# Tuning a minibinder against DNA polymerase III subunit chi

The surface this binder covers on DNA polymerase III subunit chi, from an unclassified Mesosutterella, is a mix of helix and loop, with exposed aromatic side chains and several acidic ones.

Target sequence: MQQIDFHFNVGSRLQYACLFVRKVWRMGKSVAVWSSDSARLADFNRRLWAFDDLSFIPHAMAGSKDAQEARVVLSEDPSRLPDSDVLLLLDESVPPGFEQLFERFDRVVDIVSSVPEETAAARARYKIYRKLNCPLKAYDQGSR

Starting binder, 63 residues: MSEKERELERLAEELHRETGVKVSWIIRPALAEAEEVGEEEAIRRMERKLRRAREAARRRARR

Predicted structure:
């Protein structure tokens, strides 16, 4: 794993995540998306279809037939995520087994809005990231 | 298959012709969306996507 990118003060967490996935997908790279919150993951899955009428980013839930052809794969279970260029985290907690999981990816990306509940949970995650033996970059998206 | 599902499939094929995007990457999420918002709304959203795809194609042809 090369580094952890922590984007904070984004306006809408899931909208920012869609734009991020589009950027990475257009670069020809793959993205694994994790959340333990099945409702959030389902919402993100729908948003990837709906956020841009012209993008049509191929994406699939892990374990589906389509996941073999998609460069964007979503799962509640980190053990079902394919090896990918980027791991995108959309959760309040770090994934179980994160120390070993993060090593499977070139980059781990975390996103948090300015909503107080999200920032509170994100502080706990950020403290964990600071203790890891890997570069951590924080990007303040406020005023953007 | 219902009449509205057939319409979604027809719209997906039109979008494929306009964009080159594989039909399965259009119809599967469209059907999933229909389960959430209803078939009529999913059709309206597909029609919007098709209009925008056609507008984008016309702009490219004129540039």
């Amino acid at each position: 794993m090369q580094q952890i990118d922590f984007h904070f003060n984004v306006g809408s967490r899931l909208q920012y995540a869609c734009l991020f996935v589009r950027k990475v997908w257009r670069m020809g790279k793959s993205v694994a998306v994790w959340s333990s919150d099945s409702a959030r993951l389902a919402d993100f899955n729908r948003r990837l279809w709906a956020f841009d009428d012209l993008s049509f980013i191929p994406h699939a839930m892990a374990g589906s037939k389509d996941a073999q052809e998609a460069r964007v794969v979503l799962s509640e279970d980190p053990s079902r995520l394919p090896d990918s260029d980027v791991l995108l985290l959309l959760d309040e907690s770090v994934p179980p087994g994160f120390e070993q999981l993060f090593e499977r990816f070139d980059r781990v990306v975390d996103i948090v809005s300015s909503v107080p509940e999200e920032t509170a949970a994100a502080r706990a995650r950020y403290k964990i990231y600071r203790k890891l033996n890997c570069p951590l970059k924080a990007y303040d998206q406020g005023s953007r | 298959m219902s009449e509205k599902e057939r319409e979604l499939e027809r719209l997906a094929e039109e979008l494929h012709r306009e964009t080159g995007v594989k039909v399965s990457w259009i119809i599967r999420p469209a059907l999933a969306e229909a389960e959430e918002v209803g078939e009529e709304e999913a059709i309206r959203r597909m029609e919007r996507k098709l209009r925008r795809a056609r507008e984008a194609a016309r702009r490219r042809a004129r540039r």

All structures and binding effects here are computed, with nothing measured.

At the start, the binder's second helix lies across the target's Arg46, Trp49, Pro58, Asp66, Glu69 and Ala70. Its third helix meets target Trp49, Asp53 and Phe56, and its first also reaches Phe56. Each mutant adds one edit to the best design so far and is compared with it.

## A32E

What A32E produces is tighter predicted binding. Binder Ala32, in helix 2, has no steady target contact, whereas the longer glutamate hydrogen-bonds to target Asn45. Binder Arg28 also trades its packing against Asp66 for a hydrogen bond to the target's His59 backbone. Either new bond could contribute, and Glu32 is carried forward.

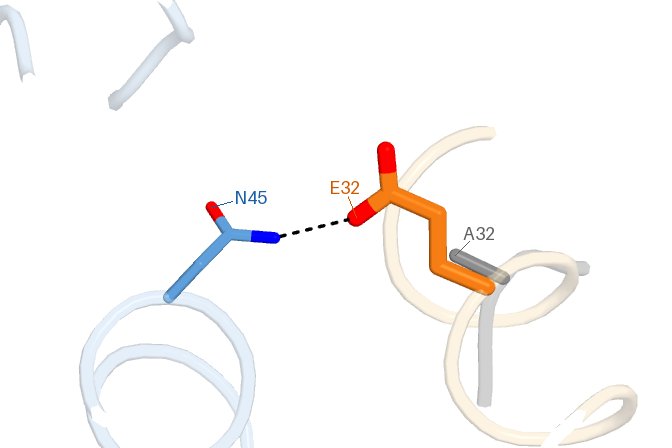
A32E beside target Asn45, with the old side chain gray, the new one orange and target residues blue. Dashes in these pictures mark polar contacts in a single prediction; the description keeps to bonds found in a majority of the models.

## E9L

Given E9L, the mutant is expected to bind far more weakly than the best design so far. Neither glutamate nor leucine at this helix 1 position makes steady contact with the target, so the interface doesn't explain the drop. Glu9 stays.

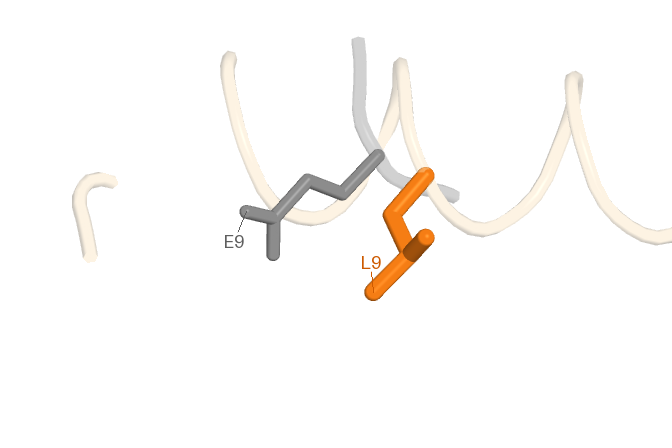
E9L, with no target residue near enough to draw.

## A30I

A30I flags a large predicted affinity loss. Binder Ala30, in helix 2, only grazes target Trp49, and with isoleucine the complex cannot be modelled reliably. The branched side chain may disturb local packing, but that is a guess.

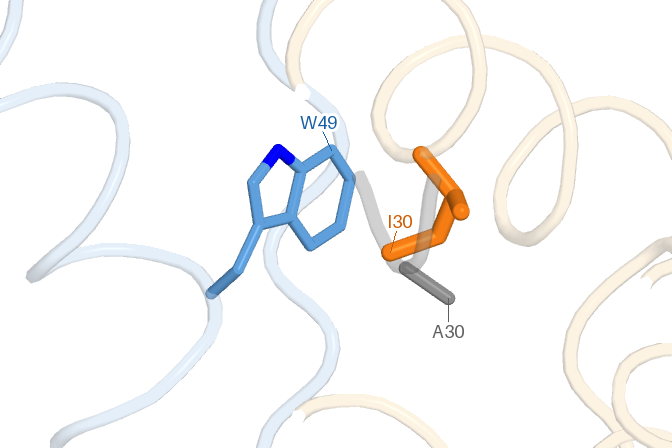
A30I and target Trp49.

## R28P

R28P gives much weaker predicted binding. Binder Arg28, in helix 2, hydrogen-bonds to the target's His59 backbone and forms a salt bridge with Asp66. Proline keeps neither and may also strain the helix. New packing of binder Glu32 against target Arg46 apparently cannot compensate.

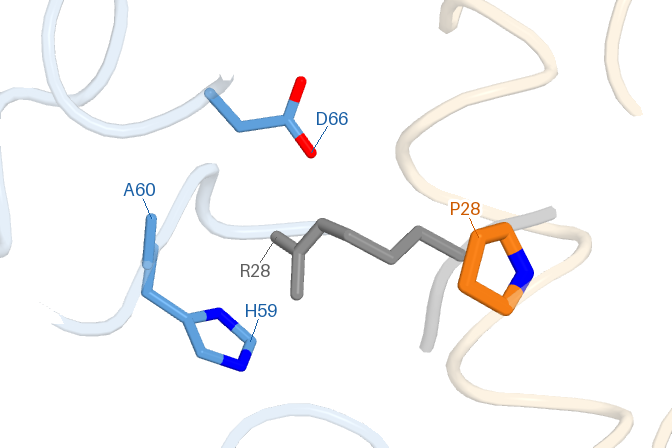
R28P with target His59, Ala60 and Asp66.

## E32Y

With E32Y, expect binding to fall far short of the best design so far. The edit removes the binder carboxylate that bonds to target Asn45, and no reliable bound structure emerges. Alanine lacks that bond too, so the ring's bulk may be an additional problem.

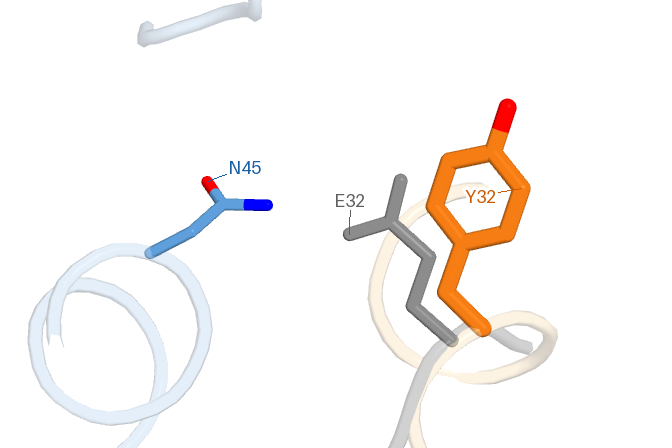
E32Y and target Asn45.

## L15I

L15I registers as a predicted affinity gain. Both leucine and isoleucine pack against target Phe56 from helix 1, while binder Ile26 loses its contact with target Trp49. Moving the branch point may suit the ring better, though the contacts don't show why. Ile15 joins Glu32 in the best design so far.

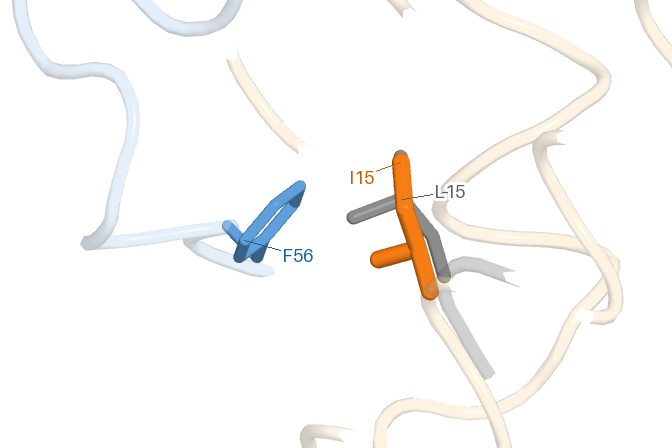
L15I and target Phe56.

## A30I, with Ile15 in place

On this background, the predicted result of A30I is again much weaker binding. Alanine's glancing contact with target Trp49 once more gives way to an uncertain binding arrangement, so Ile15 does not rescue the edit.

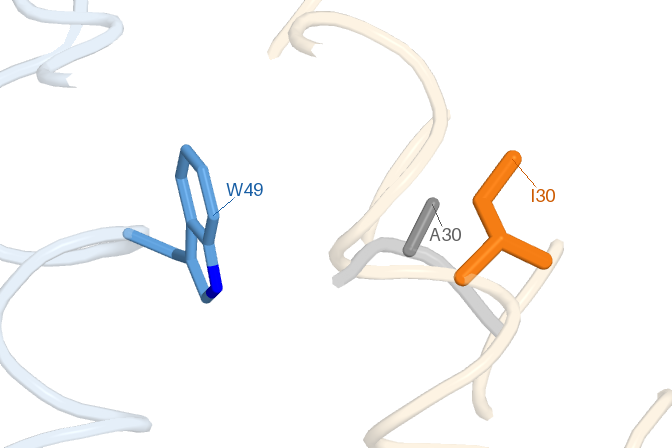
A30I next to target Trp49.

## R52M

The R52M mutant is expected to trail the best design so far by a wide margin. Binder Arg52, in helix 3, rests against target Asp53 and Leu54 and forms a salt bridge with Asp53. Methionine preserves the packing but has no charge, which points to the salt bridge as the valuable part.

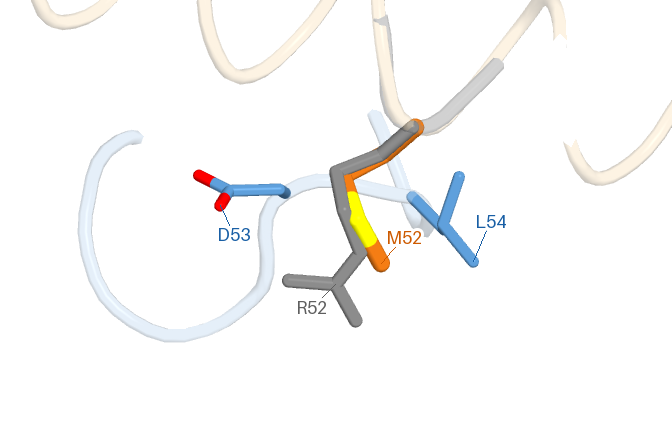
R52M with target Asp53 and Leu54.

## R48K

The prediction for R48K is a large affinity loss. Binder Arg48, also in helix 3, both packs against target Asp53 and pairs with its charge. Lysine keeps only the salt bridge. Arginine's broad, flat guanidinium group may supply a fit that charge alone cannot.

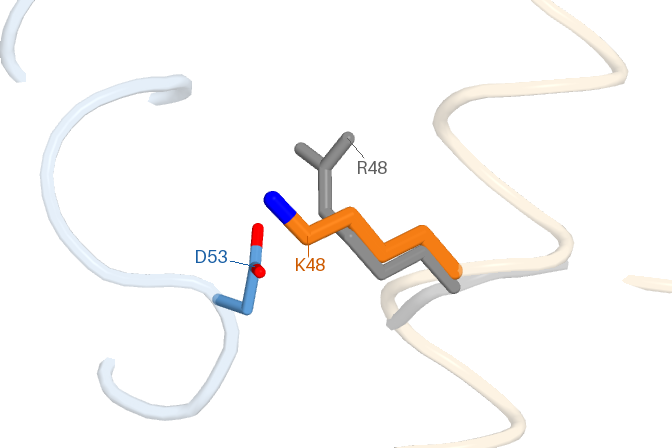
R48K and target Asp53.

## S24R

S24R yields stronger predicted binding. Binder Ser24, in helix 2, makes no lasting target contact. Arginine forms salt bridges with target Asp66 and Glu69 and lies against Glu69, plausibly because a long, positive side chain complements this acidic patch. Arg24 is kept alongside Ile15 and Glu32.

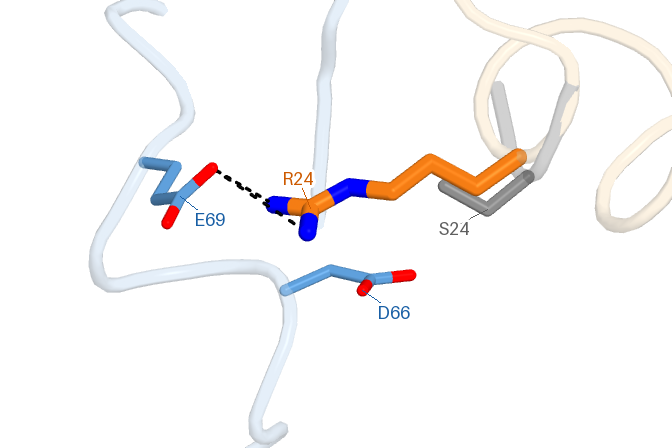
S24R with target Asp66 and Glu69.

## W25L

Given W25L, expected binding drops well below that of the best design so far. Binder Trp25, in helix 2, spans target Pro58, Asp66, Glu69 and Ala70. The smaller leucine misses Pro58, which binder Val21 now touches. Among other shifts, binder Arg24 loses its salt bridge with Glu69. The broad indole ring probably helps seat its neighbours too.

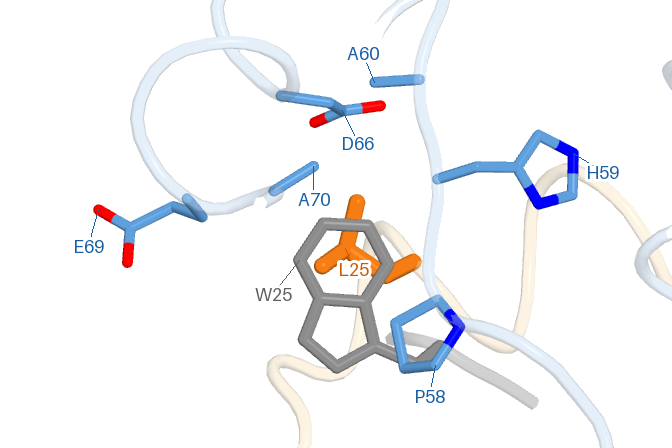
W25L with target Pro58, His59, Ala60, Asp66, Glu69 and Ala70.

## R52I

R52I comes up as a steep computed loss of affinity. Isoleucine packs against target Asp53 and Leu54 but gives up arginine's salt bridge, just as methionine does. Binder Glu33 also lets go of target Trp49, and binder Trp25 swaps Ala70 for Trp49. Hydrophobic contact seems a poor substitute for charge here.

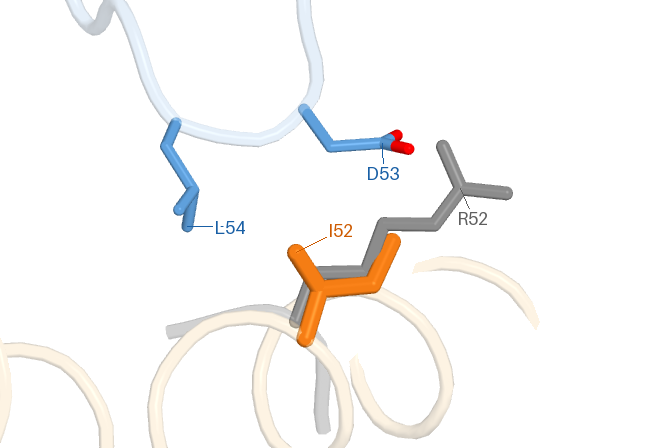
R52I with target Asp53 and Leu54.

## P29S

What follows from P29S is far weaker predicted binding. Binder Pro29, in helix 2, sits against target Trp49, and serine touches both Trp49 and Phe56. However, binder Glu33 loses Trp49 as binder Arg28 and Glu32 move onto it, and Arg28 drops its bond to target His59. Proline's rigid ring may hold this helix in a more favorable position.

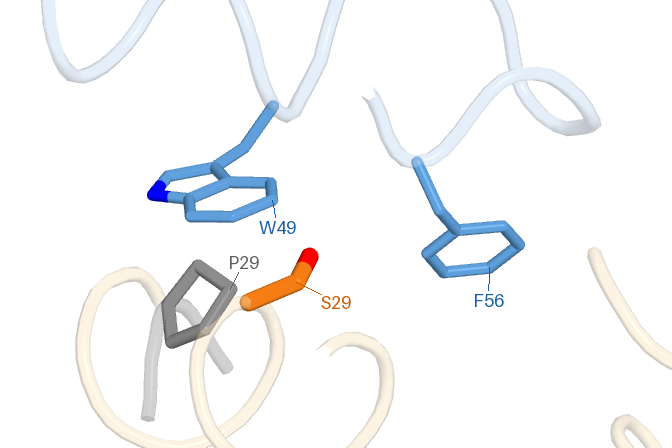
P29S with target Trp49 and Phe56.

## I15F

I15F is expected to leave the binder far behind the best design so far. Binder Ile15 packs against target Phe56, but phenylalanine leaves no dependable model of the complex. Since leucine and isoleucine both fit, an aromatic ring may be too large.

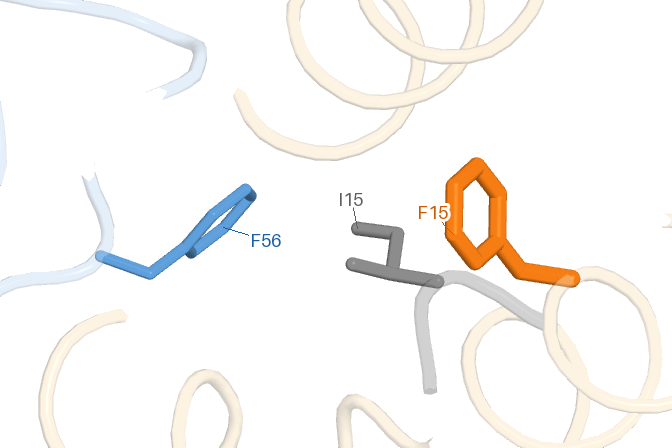
I15F, laid onto the earlier design's pose, with target Phe56.

## A30R

A30R signals a major predicted affinity loss. A long, charged side chain replaces the binder methyl group that brushes target Trp49. As with isoleucine, the binder's placement becomes uncertain, so there are no new contacts to interpret.

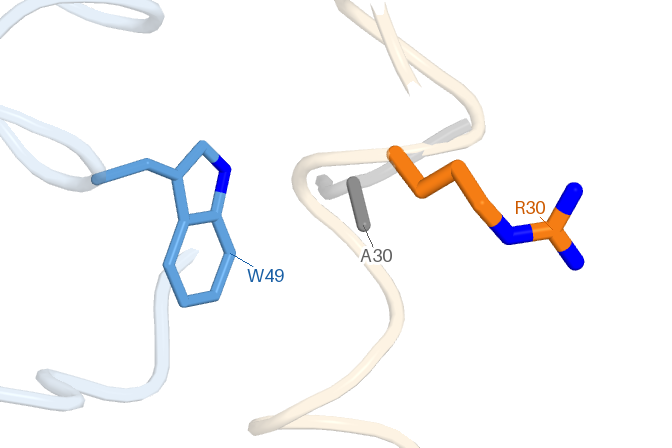
A30R and target Trp49.

## P29R

The effect of P29R is much weaker modelled binding. Proline packs only against target Trp49. Arginine adds packing against Asp53 and Phe56, a salt bridge with Asp53, and hydrogen bonds to the backbone of Trp49, Asp52 and Asp53. Yet, as with serine, binder Glu32 displaces Glu33 on Trp49 and binder Arg28 loses target His59. The extra contacts seem not to repay that rearrangement.

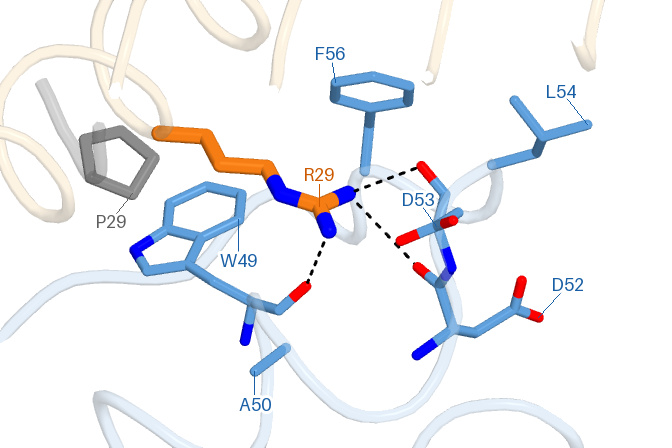
P29R with target Trp49, Ala50, Asp52, Asp53, Leu54 and Phe56.

## R28L

With R28L, predicted binding lands far below the best design so far. Leucine merely skims target Asp66, losing arginine's salt bridge there and its bond to the His59 backbone. Binder Glu36 also loses its salt bridge with target Arg46. Leucine suits helices, so missing polar contacts are the likelier common cause for this and R28P.

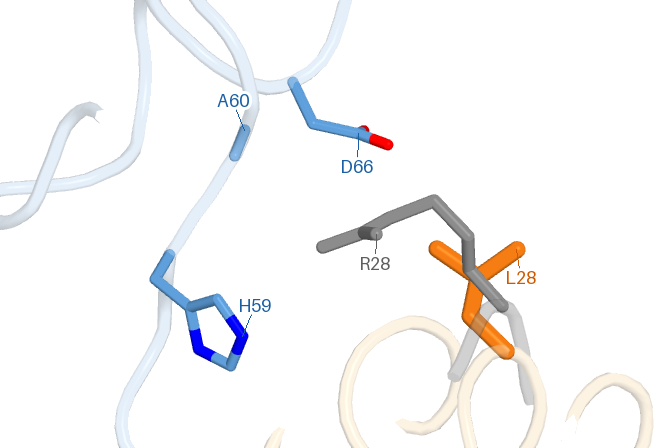
R28L with target His59, Ala60 and Asp66.

## A30S

A30S is flagged for a large predicted drop in affinity. Serine adds only a hydroxyl to the binder alanine beside target Trp49, yet no trustworthy complex results. Bulk alone therefore cannot explain position 30. Alanine's small, nonpolar, helix-favoring character may be what matters.

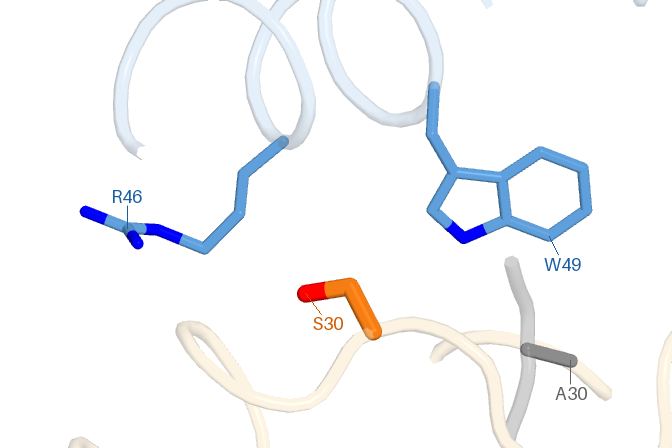
A30S, laid onto the earlier design's pose, with target Arg46 and Trp49.

## The resulting design

The best design overall combines L15I, S24R and A32E. It is predicted to bind far better than the starting binder, with a confidently modelled interface.

Final sequence: MSEKERELERLAEEIHRETGVKVRWIIRPALEEAEEVGEEEAIRRMERKLRRAREAARRRARR

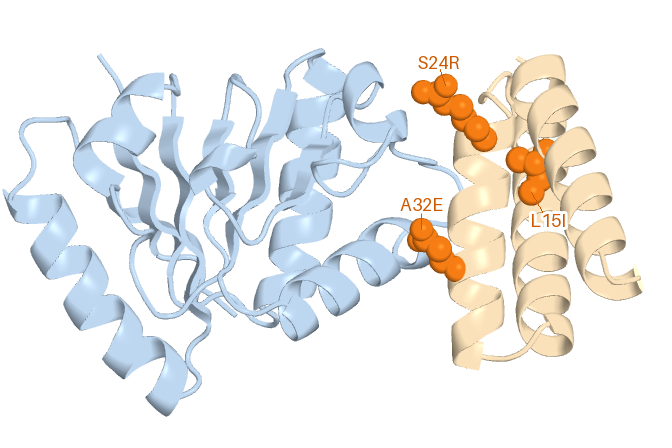
The whole final complex, with the target pale blue, the binder pale orange and side chains that differ from the start as orange spheres.

## What this target wants

The predictions favor nonpolar cover for the target's aromatic rings. Binder Ile15, Val21 and Ile26 meet Phe56, while Pro29 and Met46 meet Trp49, which Glu33 also hydrogen-bonds. Binder Trp25 supplies a broad ring across Pro58 and its neighbours.

At the target's acidic patches, they favor arginine: binder Arg24 and Arg28 by Asp66 and Glu69, and Arg48 and Arg52 by Asp53, alongside Lys49. Binder Glu32 and Glu36 complement target Asn45 and Arg46. Val21, Ile26, Glu33, Glu36, Met46 and Lys49 are never edited, so their roles rest on modelled contacts alone.

The predictions argue against aromatic rings at binder positions 15 and 32, shrinking Trp25, neutralizing Arg28 or Arg52, and even lysine at 48. They also favor leaving Glu9, Pro29 and Ala30 alone: a residue with little target contact can still matter, and one with more contacts can still lower predicted affinity.